Nanobody design against a TLDc domain-containing protein

The target is a TLDc domain-containing protein from Euteleostomi.

Target sequence: MGGMDCNTSTLTVIRDNCGQVFGAFCPTTLRISMSYYGTGHTFLFSFSPQLQVYEWKFSNSFFVKGSPDYLAFGGGGGLFGLWLDDGLIRGQSQRCDTFDNDVLSSSDDFLINDLEVWAIS

Starting nanobody, numbered sequentially along the chain: QVQLQESGGGLVQSGGSLRLSCAASRNIAIVYYRGWYRQAPGNQRELVASISLLGSIEYVDSVKGRFTISRDIAENTVYLQMNSLNPEDTAVYYCKGKGKGFGTTLDYWGKGTQVTVSS

Structure prediction before any mutation:
């Protein structure tokens, strides 16, 4: 990532195959890492059934993880607030310690219909 | 809809360098995957280098060590630094982006920029 802006915030927005819209805000550039990264400004959101924003609960520092096999936001106890596979075909959402979030979609597992990542400066 | 604009092509002597840029339209979401492809006359379009959403990079063997792909996320722009150019690198270079929509991967292509390497 030579010379790249590592501090560019990103907003990941997903619409699943049932029309539910949700995602995550990450205050740092998304990247592959062996461990969690990000800051407490990371949050999850869902528009279903109405706008909900899930902010850091100060429970842990498991904000963002970029594995070769998946991208995840929020963690603890083997659960992810928002989890996306490497092919961006399917994802999962479960209540995680970091954000104490509701499941972001209508079920724990979802198919990704649309995905957008926005740079926020 | 995504529009990709390449720039930086031109004529250069063998052993020279060029830097290509691929900017995405500022009015749309970031295309999460970007790649450089090239096509010489009479040949199929081939991958040169790519960078994924998470920053994973791939190069075709013939350019490894000579070409470097990089990105500027804030400017929604991807670069290809081409060093130690030789005549076999002569081609039209195309920027490709991928998006996810309507349940499928969407491909976006630029119009291309000519790179000519003289001996």
């Amino acid at each position: 990532m030579g010379g790249m802006d590592c501090n560019t915030s990103t907003l990941t927005v997903i619409r699943d195959n049932c029309g539910q819209v949700f995602g995550a805000f990450c205050p740092t550039t998304l990247r592959i890492s062996m461990s969690y990264y990000g800051t407490g400004h990371t949050f999850l959101f869902s528009f279903s059934p109405q706008l909900q924003v899930y902010e850091w609960k100060f429970s842990n520092s498991f904000f963002v993880k970029g594995s070769p096999d998946y991208l995840a936001f929020g963690g603890g106890g083997g659960l992810f607030g928002l989890w996306l596979d490497d092919g961006l075909i399917r994802g999962q959402s479960q209540r995680c310690d970091t954000f104490d979030n509701d499941v972001l979609s209508s079920s724990d597992d979802f198919l990704i219909n649309d995905l957008e990542v926005w740079a926020i400066s | 809809q995504v529009q990709l604009q390449e720039s930086g092509g031109g004529l250069v002597q063998s052993g020279g360098s060029l830097r290509l840029s691929c900017a995405a339209s500022r009015n749309i979401a970031i295309v999460y995957y970007r790649g450089w492809y090239r096509q010489a006359p009479g040949n199929q379009r081939e991958l040169v280098a790519s960078i994924s959403l998470l920053g994973s990079i791939e190069y075709v063997d013939s350019v490894k060590g000579r070409f470097t792909i990089s990105r500027d996320i804030a400017e929604n722009t991807v670069y290809l630094q081409m060093n130690s150019l030789n005549p076999e690198d002569t081609a039209v270079y195309y920027c490709k982006g991928k998006g996810k929509g309507f349940g499928t991967t969407l491909d976006y292509w630029g119009k291309g920029t000519q790179v000519t390497v003289s001996s």

Nothing here was measured at the bench, and all structures and effects on binding are computed predictions.

The first step changes the binder's I to V at position 28 in CDR1 and G to S at position 103 in CDR3. I28 only grazes target W118, while G103 hydrogen-bonds through its backbone to target N113. The pair is predicted to diminish binding sharply, and the starting design is kept. No reliable pose emerges. The backbone at 103 may need glycine's flexibility, though either substitution could be responsible.

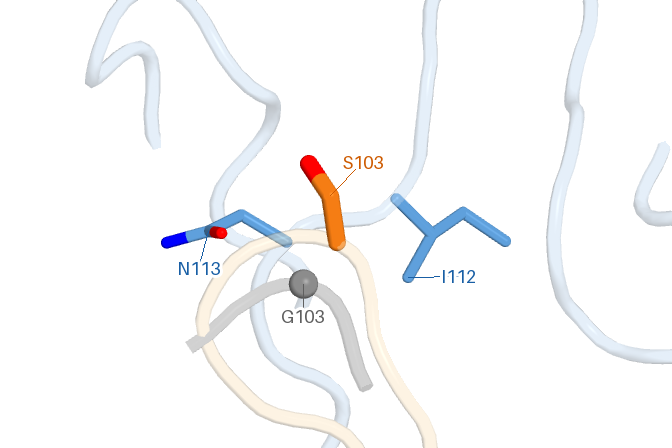
G to S at binder position 103 near target I112 and N113, with the old side chain in gray, the new one in orange and the target in blue. Here and below, any dashes link polar atoms that lie close in one sampled model; the description keeps to bonds found in a majority of the models.

Next come S to K at position 56 in CDR2 and F to N at position 102 in CDR3. S56 brushes target I32, and the backbone of F102 hydrogen-bonds to target N113 and D114. Affinity is expected to stay about the same, so neither is adopted. K56 rests against target I32, and N102 keeps the backbone bonds, which need no aromatic ring.

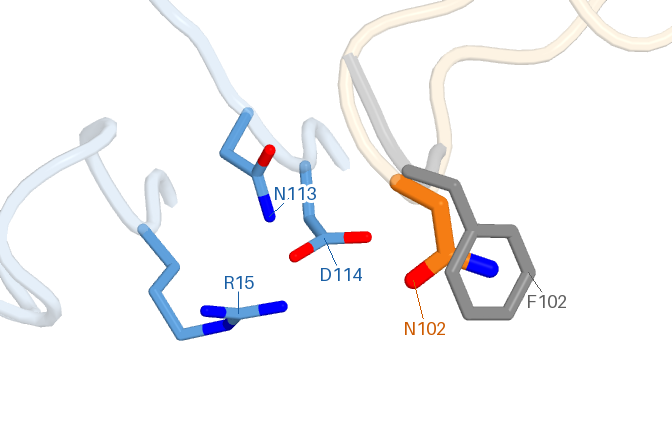
F to N at binder position 102, with target R15, N113 and D114.

The following step replaces G with H at position 103, where the binder's backbone meets target N113. This is expected to reduce affinity greatly and is dropped. Again the complex cannot be placed with confidence. Since both serine and histidine accompany this result, the loop probably needs a conformation or a close approach that glycine allows.

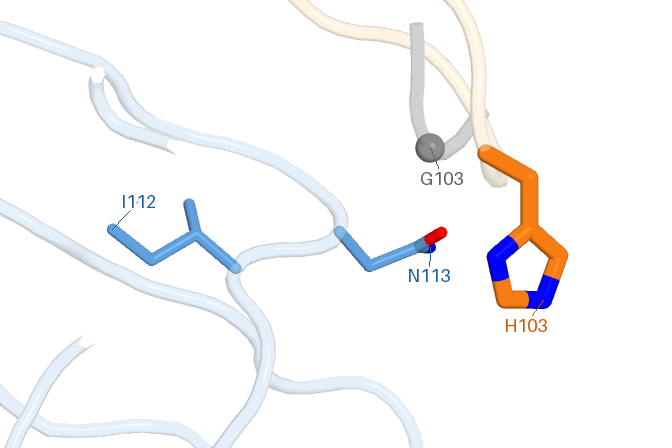
G to H at binder position 103, with target I112 and N113.

In CDR2, I goes to T at position 57, a residue with no lasting contact with the target. Predicted binding is essentially unchanged, and the starting design stays. Threonine makes no steady contact either, which suggests that this side chain lies outside the interface.

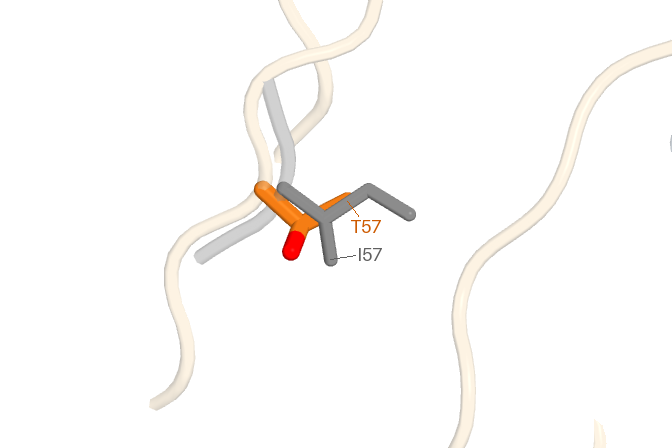
I to T at binder position 57, with no target residue close enough to be drawn.

Neighboring CDR2 residues then change together, L to I at position 53 and L to I at position 54. L53 lies against target L30 and V117. L54 nestles among target L30, R31, I32, G66 and L71 and shares a backbone hydrogen bond with that I32. The substitutions are predicted to diminish binding severely and are discarded. No dependable pose remains. Isoleucine is as hydrophobic as leucine but branches nearer the backbone, so shape probably matters at one or both positions.

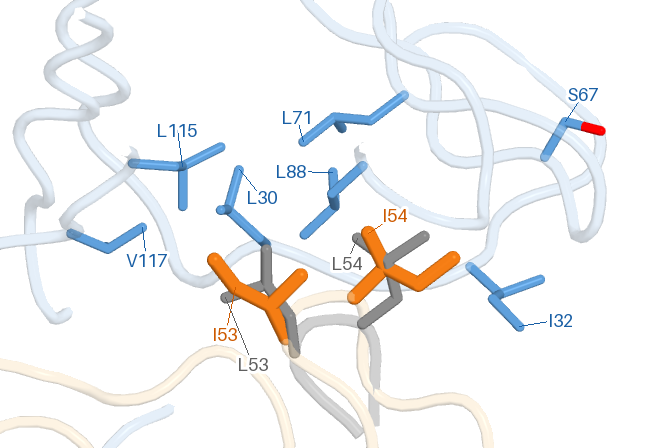
L to I at binder positions 53 and 54, with target L30, I32, S67, L71, L88, L115 and V117.

S to K at position 56 returns, now with G to R at position 101 in CDR3. S56 has only a light touch on target I32, as G101 has on target N113 and D114. Together they are expected to enhance affinity, giving a new best design so far. K56 leans on target I32, R101 lies against target D114, and binder Y32 gains contact with target L115. Binder K100 leaves D114, and G103 loses a hydrogen bond to target N113. A positive charge beside the acidic D114 is a plausible explanation, since the earlier pair containing K56 made no difference, but R101 is not tested alone.

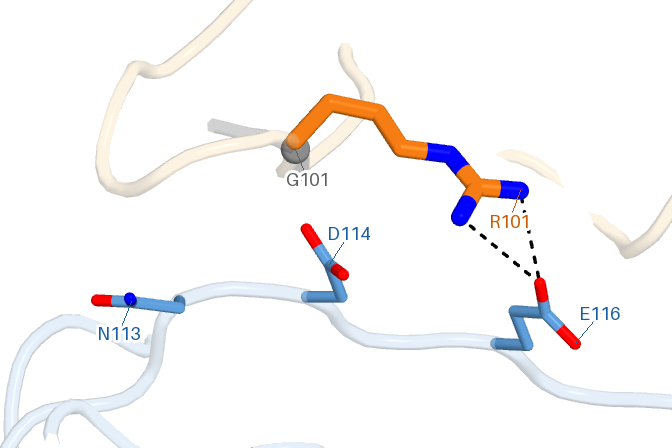
G to R at binder position 101, with target N113, D114 and E116.

In CDR1, the next step makes A to L at position 29 and I to L at position 30. A29 sits against target E116 and W118. I30 forms a backbone hydrogen bond with target V117 and touches V117 and A119. The result is predicted to diminish binding, so both are set aside. Leucine at 29 keeps alanine's partners, but leucine at 30 has no stable contact. Losing that attachment to the target strand is the likely cost.

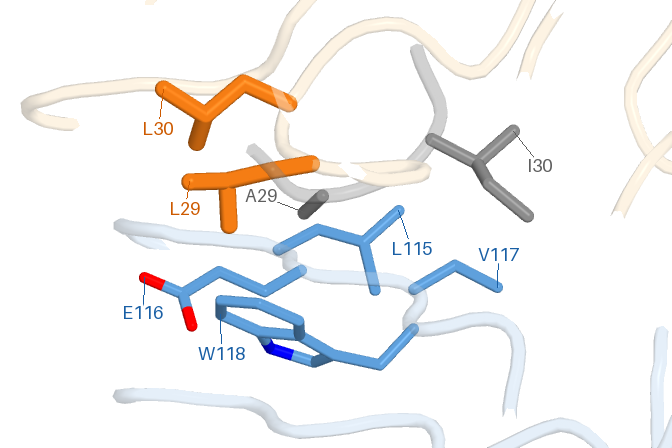
A to L at binder position 29 and I to L at position 30, with the old binder laid onto the new pose beside target L115, E116, V117 and W118.

K becomes R at position 100 in CDR3. The lysine touches target I112, hydrogen-bonds to the backbone of target L88 and pairs backbone to backbone with target L115. This substitution is predicted to boost binding and joins the best design so far. R100 keeps the backbone pairing, lies against target I89, I112 and L115, and hydrogen-bonds to the backbone of I112 in place of L88. Its broad, flat tip probably covers these hydrophobic residues better while still donating a hydrogen bond.

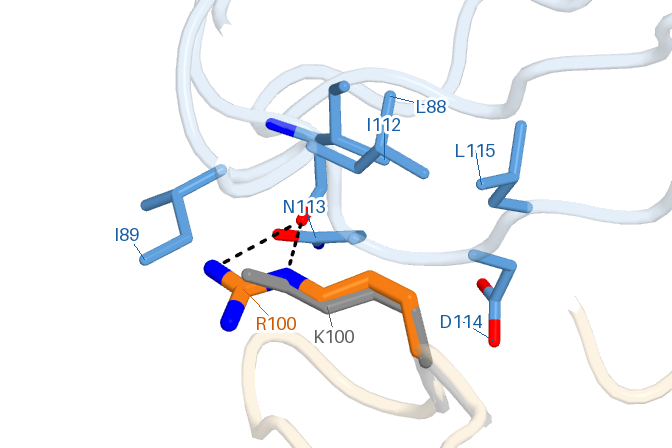
K to R at binder position 100, with target L88, I89, I112, N113, D114 and L115.

The next pair is A to I at position 29 and R to Q at position 100. A29 contacts target E116 and W118, and R100 spans target I89, I112 and L115. A large drop in affinity is expected, and the pair is rejected. I29 shifts to target V117, touching it and bonding to its backbone. Q100 keeps the hydrogen bonds to target I112 and L115 but no longer rests on I89 or L115. The shifted CDR1, the shorter uncharged residue at 100, or both could be the cause.

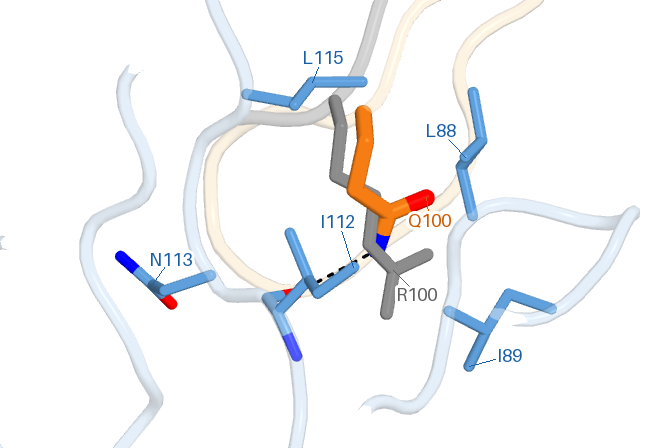
R to Q at binder position 100, with target L88, I89, I112, N113 and L115.

A lone substitution follows, R to V at position 100, replacing the side chain that reaches target I89 and bonds to the backbone of target I112. It is predicted to diminish binding greatly, so arginine stays. Valine touches target L88, I112 and L115 and keeps the backbone pairing, but loses I89 and the bond to I112. Binder Y32 also leaves L115. Hydrophobic contact alone seems insufficient at a site that appears to prefer a long, basic side chain.

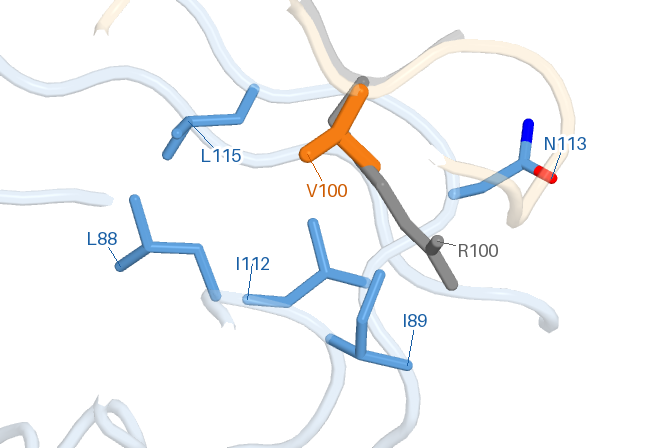
R to V at binder position 100, with target L88, I89, I112, N113 and L115.

Then A goes to P at position 29 and S to D at position 52 in CDR2. A29 rests on target E116 and W118, while S52 has no consistent partner on the target. The combination is expected to enhance affinity and becomes the best design so far. P29 keeps alanine's contacts and D52 gains none, so contacts do not explain the improvement. Proline may stiffen CDR1 in a suitable shape, but neither substitution is isolated.

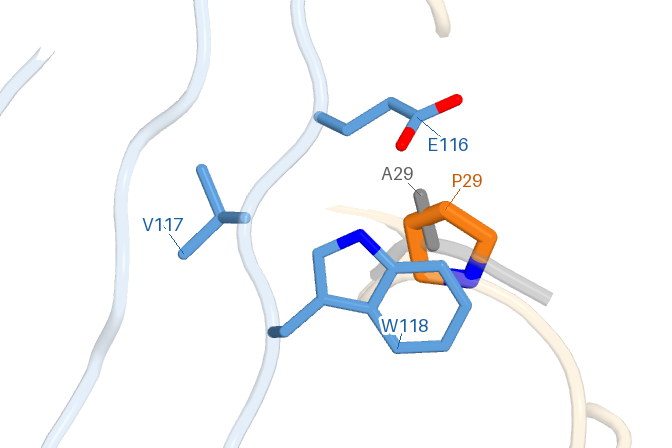
A to P at binder position 29, with target E116, V117 and W118.

Aromatic residues come next, with P to W at position 29 and L to Y at position 54. P29 touches target E116 and W118, and L54 occupies the site formed by target L30, R31, I32, G66 and L71. These are expected to reduce affinity substantially and are not kept. W29 loses target W118, and binder I30 loses target A119. Y54 keeps its backbone bond but turns toward target Y70, L71, D85, D86 and L88, hydrogen-bonding to the backbones of D85 and D86. The rings may be too bulky to sit where the old residues did, and the new contacts apparently do not compensate.

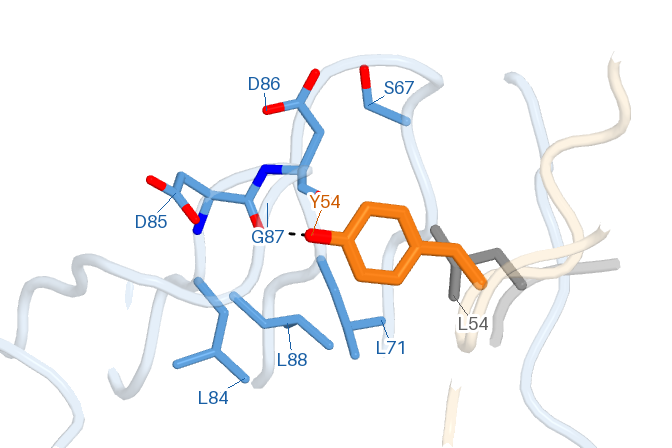
L to Y at binder position 54, with target S67, L71, L84, D85, D86, G87 and L88.

Another CDR1 step makes P to S at position 29 and I to T at position 30. The proline contacts target E116 and W118, and the isoleucine holds target V117 and A119. The pair is predicted to diminish binding, leaving the best design so far in place. S29 takes over the backbone bond to target V117, T30 moves to target E116, and binder I28 settles on target W118. The loop appears to slip along the strand by a residue, perhaps because these small polar side chains anchor it poorly.

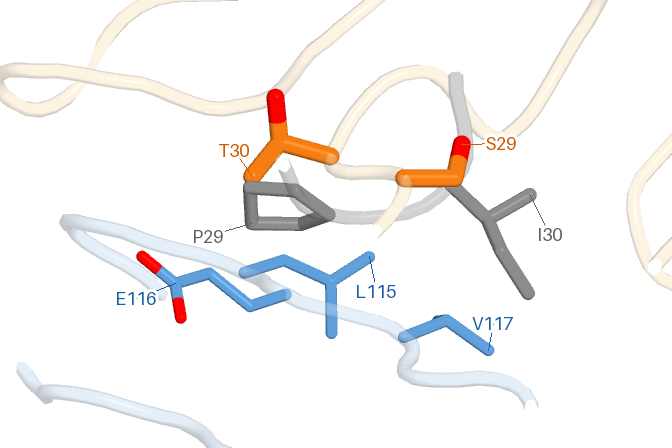
P to S at binder position 29 and I to T at position 30, with the old binder laid onto the new pose beside target L115, E116 and V117.

Charges are introduced by P to R at position 29 and Y to E at position 32, both in CDR1. P29 lies on target E116 and W118, and Y32 on target L88 and L115. Affinity is expected to fall steeply, and neither is retained. Both new residues keep the same partners, and binder I28 adds contacts with target W118 and A119, so lost contacts are not the explanation. A carboxylate against leucines is probably costly, and the loss of proline may contribute.

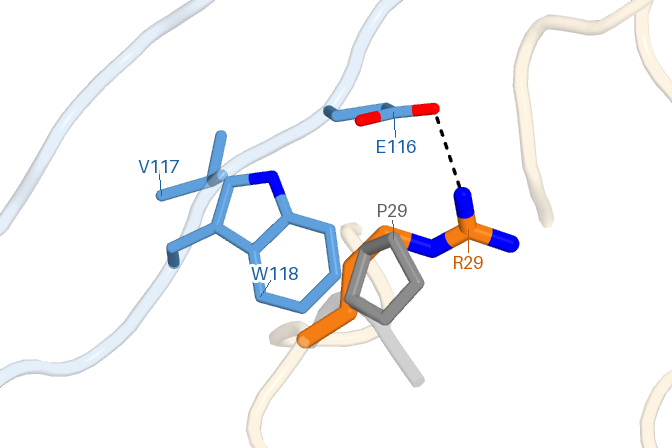
P to R at binder position 29, with target E116, V117 and W118.

The next step changes K to N at position 56 and R to E at position 101. K56 rests on target I32, and R101 in this design only skims target N113 and D114. This is predicted to diminish binding strongly and is discarded. The new residues make much the same contacts, although framework residue I73 loses target T8. Charge is a likely reason, since the binder gives up positive charges and places glutamate near target D114 and E116. The separate effects remain unresolved.

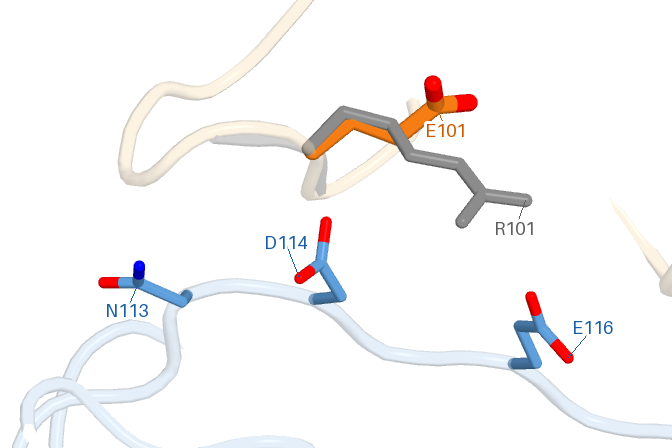
R to E at binder position 101, with target N113, D114 and E116.

F to N at position 102 is now tried alone, at a residue whose backbone bonds to target N113 and D114. No appreciable change in binding is predicted, and phenylalanine stays. Asparagine preserves those bonds, supporting the idea that this position works mainly through its backbone.

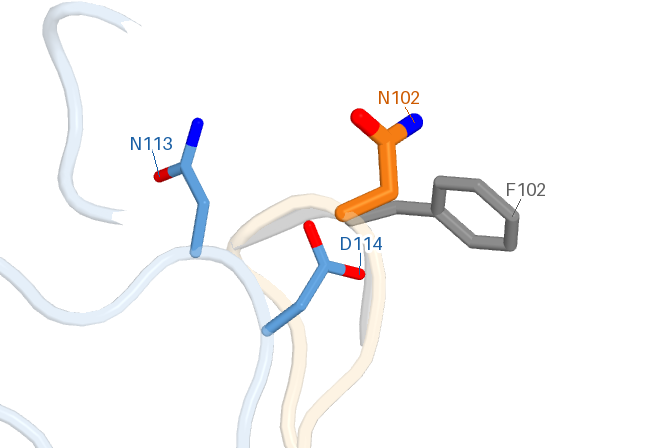
F to N at binder position 102, with target N113 and D114.

I is shortened to V at position 30, which touches target V117 and A119. The substitution is expected to reduce affinity and is not adopted. V30 keeps its contact and backbone bond with V117 but falls short of A119, and binder K56 loses target I32. Isoleucine's extra carbon probably helps cover the strand.

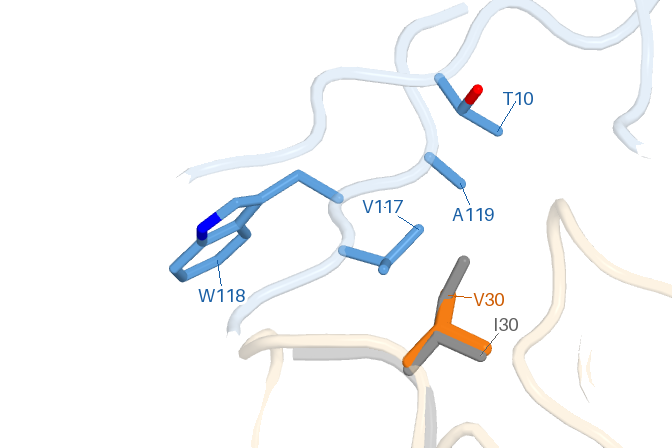
I to V at binder position 30, with target T10, V117, W118 and A119.

Y changes to I at position 32, where the ring lies across target L88 and L115. Predicted binding diminishes, so tyrosine is kept. The isoleucine touches L88 but not L115, suggesting that a hydrophobic residue here also needs enough reach to bridge the leucines.

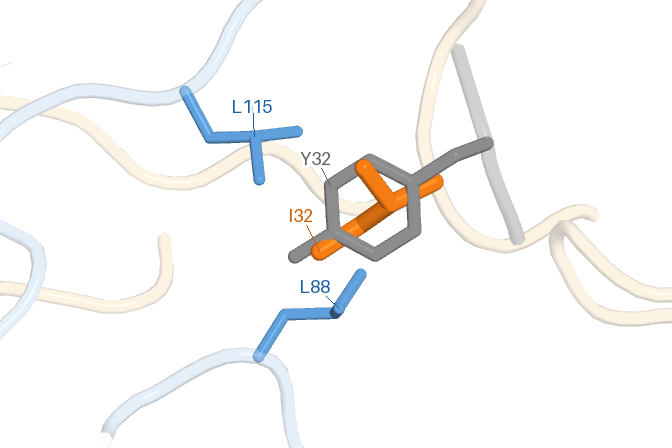
Y to I at binder position 32, with target L88 and L115.

Y to A at position 32 is combined with L to T at position 53. Y32 covers target L88 and L115, and L53 covers target L30 and V117. The pair is expected to reduce affinity markedly and is dropped. A32 only grazes target L88, and T53 makes faint contact with target L30 and L88. The smaller residues probably leave this hydrophobic surface poorly covered.

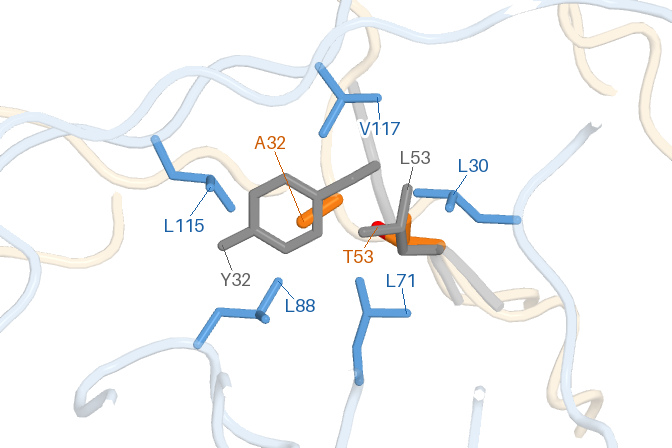
Y to A at binder position 32 and L to T at position 53, with target L30, L71, L88, L115 and V117.

The best design overall carries A to P at position 29, S to D at 52, S to K at 56, K to R at 100 and G to R at 101. It is predicted to bind far better than the starting nanobody, with a confidently modelled interface.

Final sequence: QVQLQESGGGLVQSGGSLRLSCAASRNIPIVYYRGWYRQAPGNQRELVASIDLLGKIEYVDSVKGRFTISRDIAENTVYLQMNSLNPEDTAVYYCKGKGRRFGTTLDYWGKGTQVTVSS

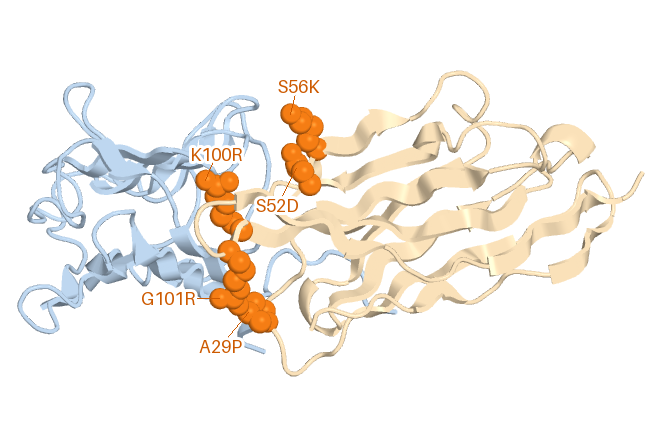
The final complex, with the target in pale blue, the binder in pale orange and the side chains that differ from the start as orange spheres.

The predictions favor a binder that hydrogen-bonds along the target strand from N113 to V117, using the backbone at positions 30, 100, 102 and 103, and covers the neighboring hydrophobic surface. They favor isoleucine at 30 for target V117 and A119, tyrosine at 32 for target L88 and L115, arginine at 100 for target I89, I112 and L115, and glycine at 103. Leucines at 53 and 54 suit the patch around target L30, I32, L71 and V117, though they are only varied in paired substitutions. The same caution applies to proline at 29 with aspartate at 52, and to lysine at 56 with arginine at 101, the latter near the target's acidic D114 and E116. Positions 57 and 102 tolerate the polar replacements tried.

The predictions argue against replacing the binder's G103, shortening its side chains at 30, 32 or 100, and assuming that leucine and isoleucine are interchangeable. Paired substitutions also count against bulky aromatics at 29 and 54 and acidic residues at 32 and 101.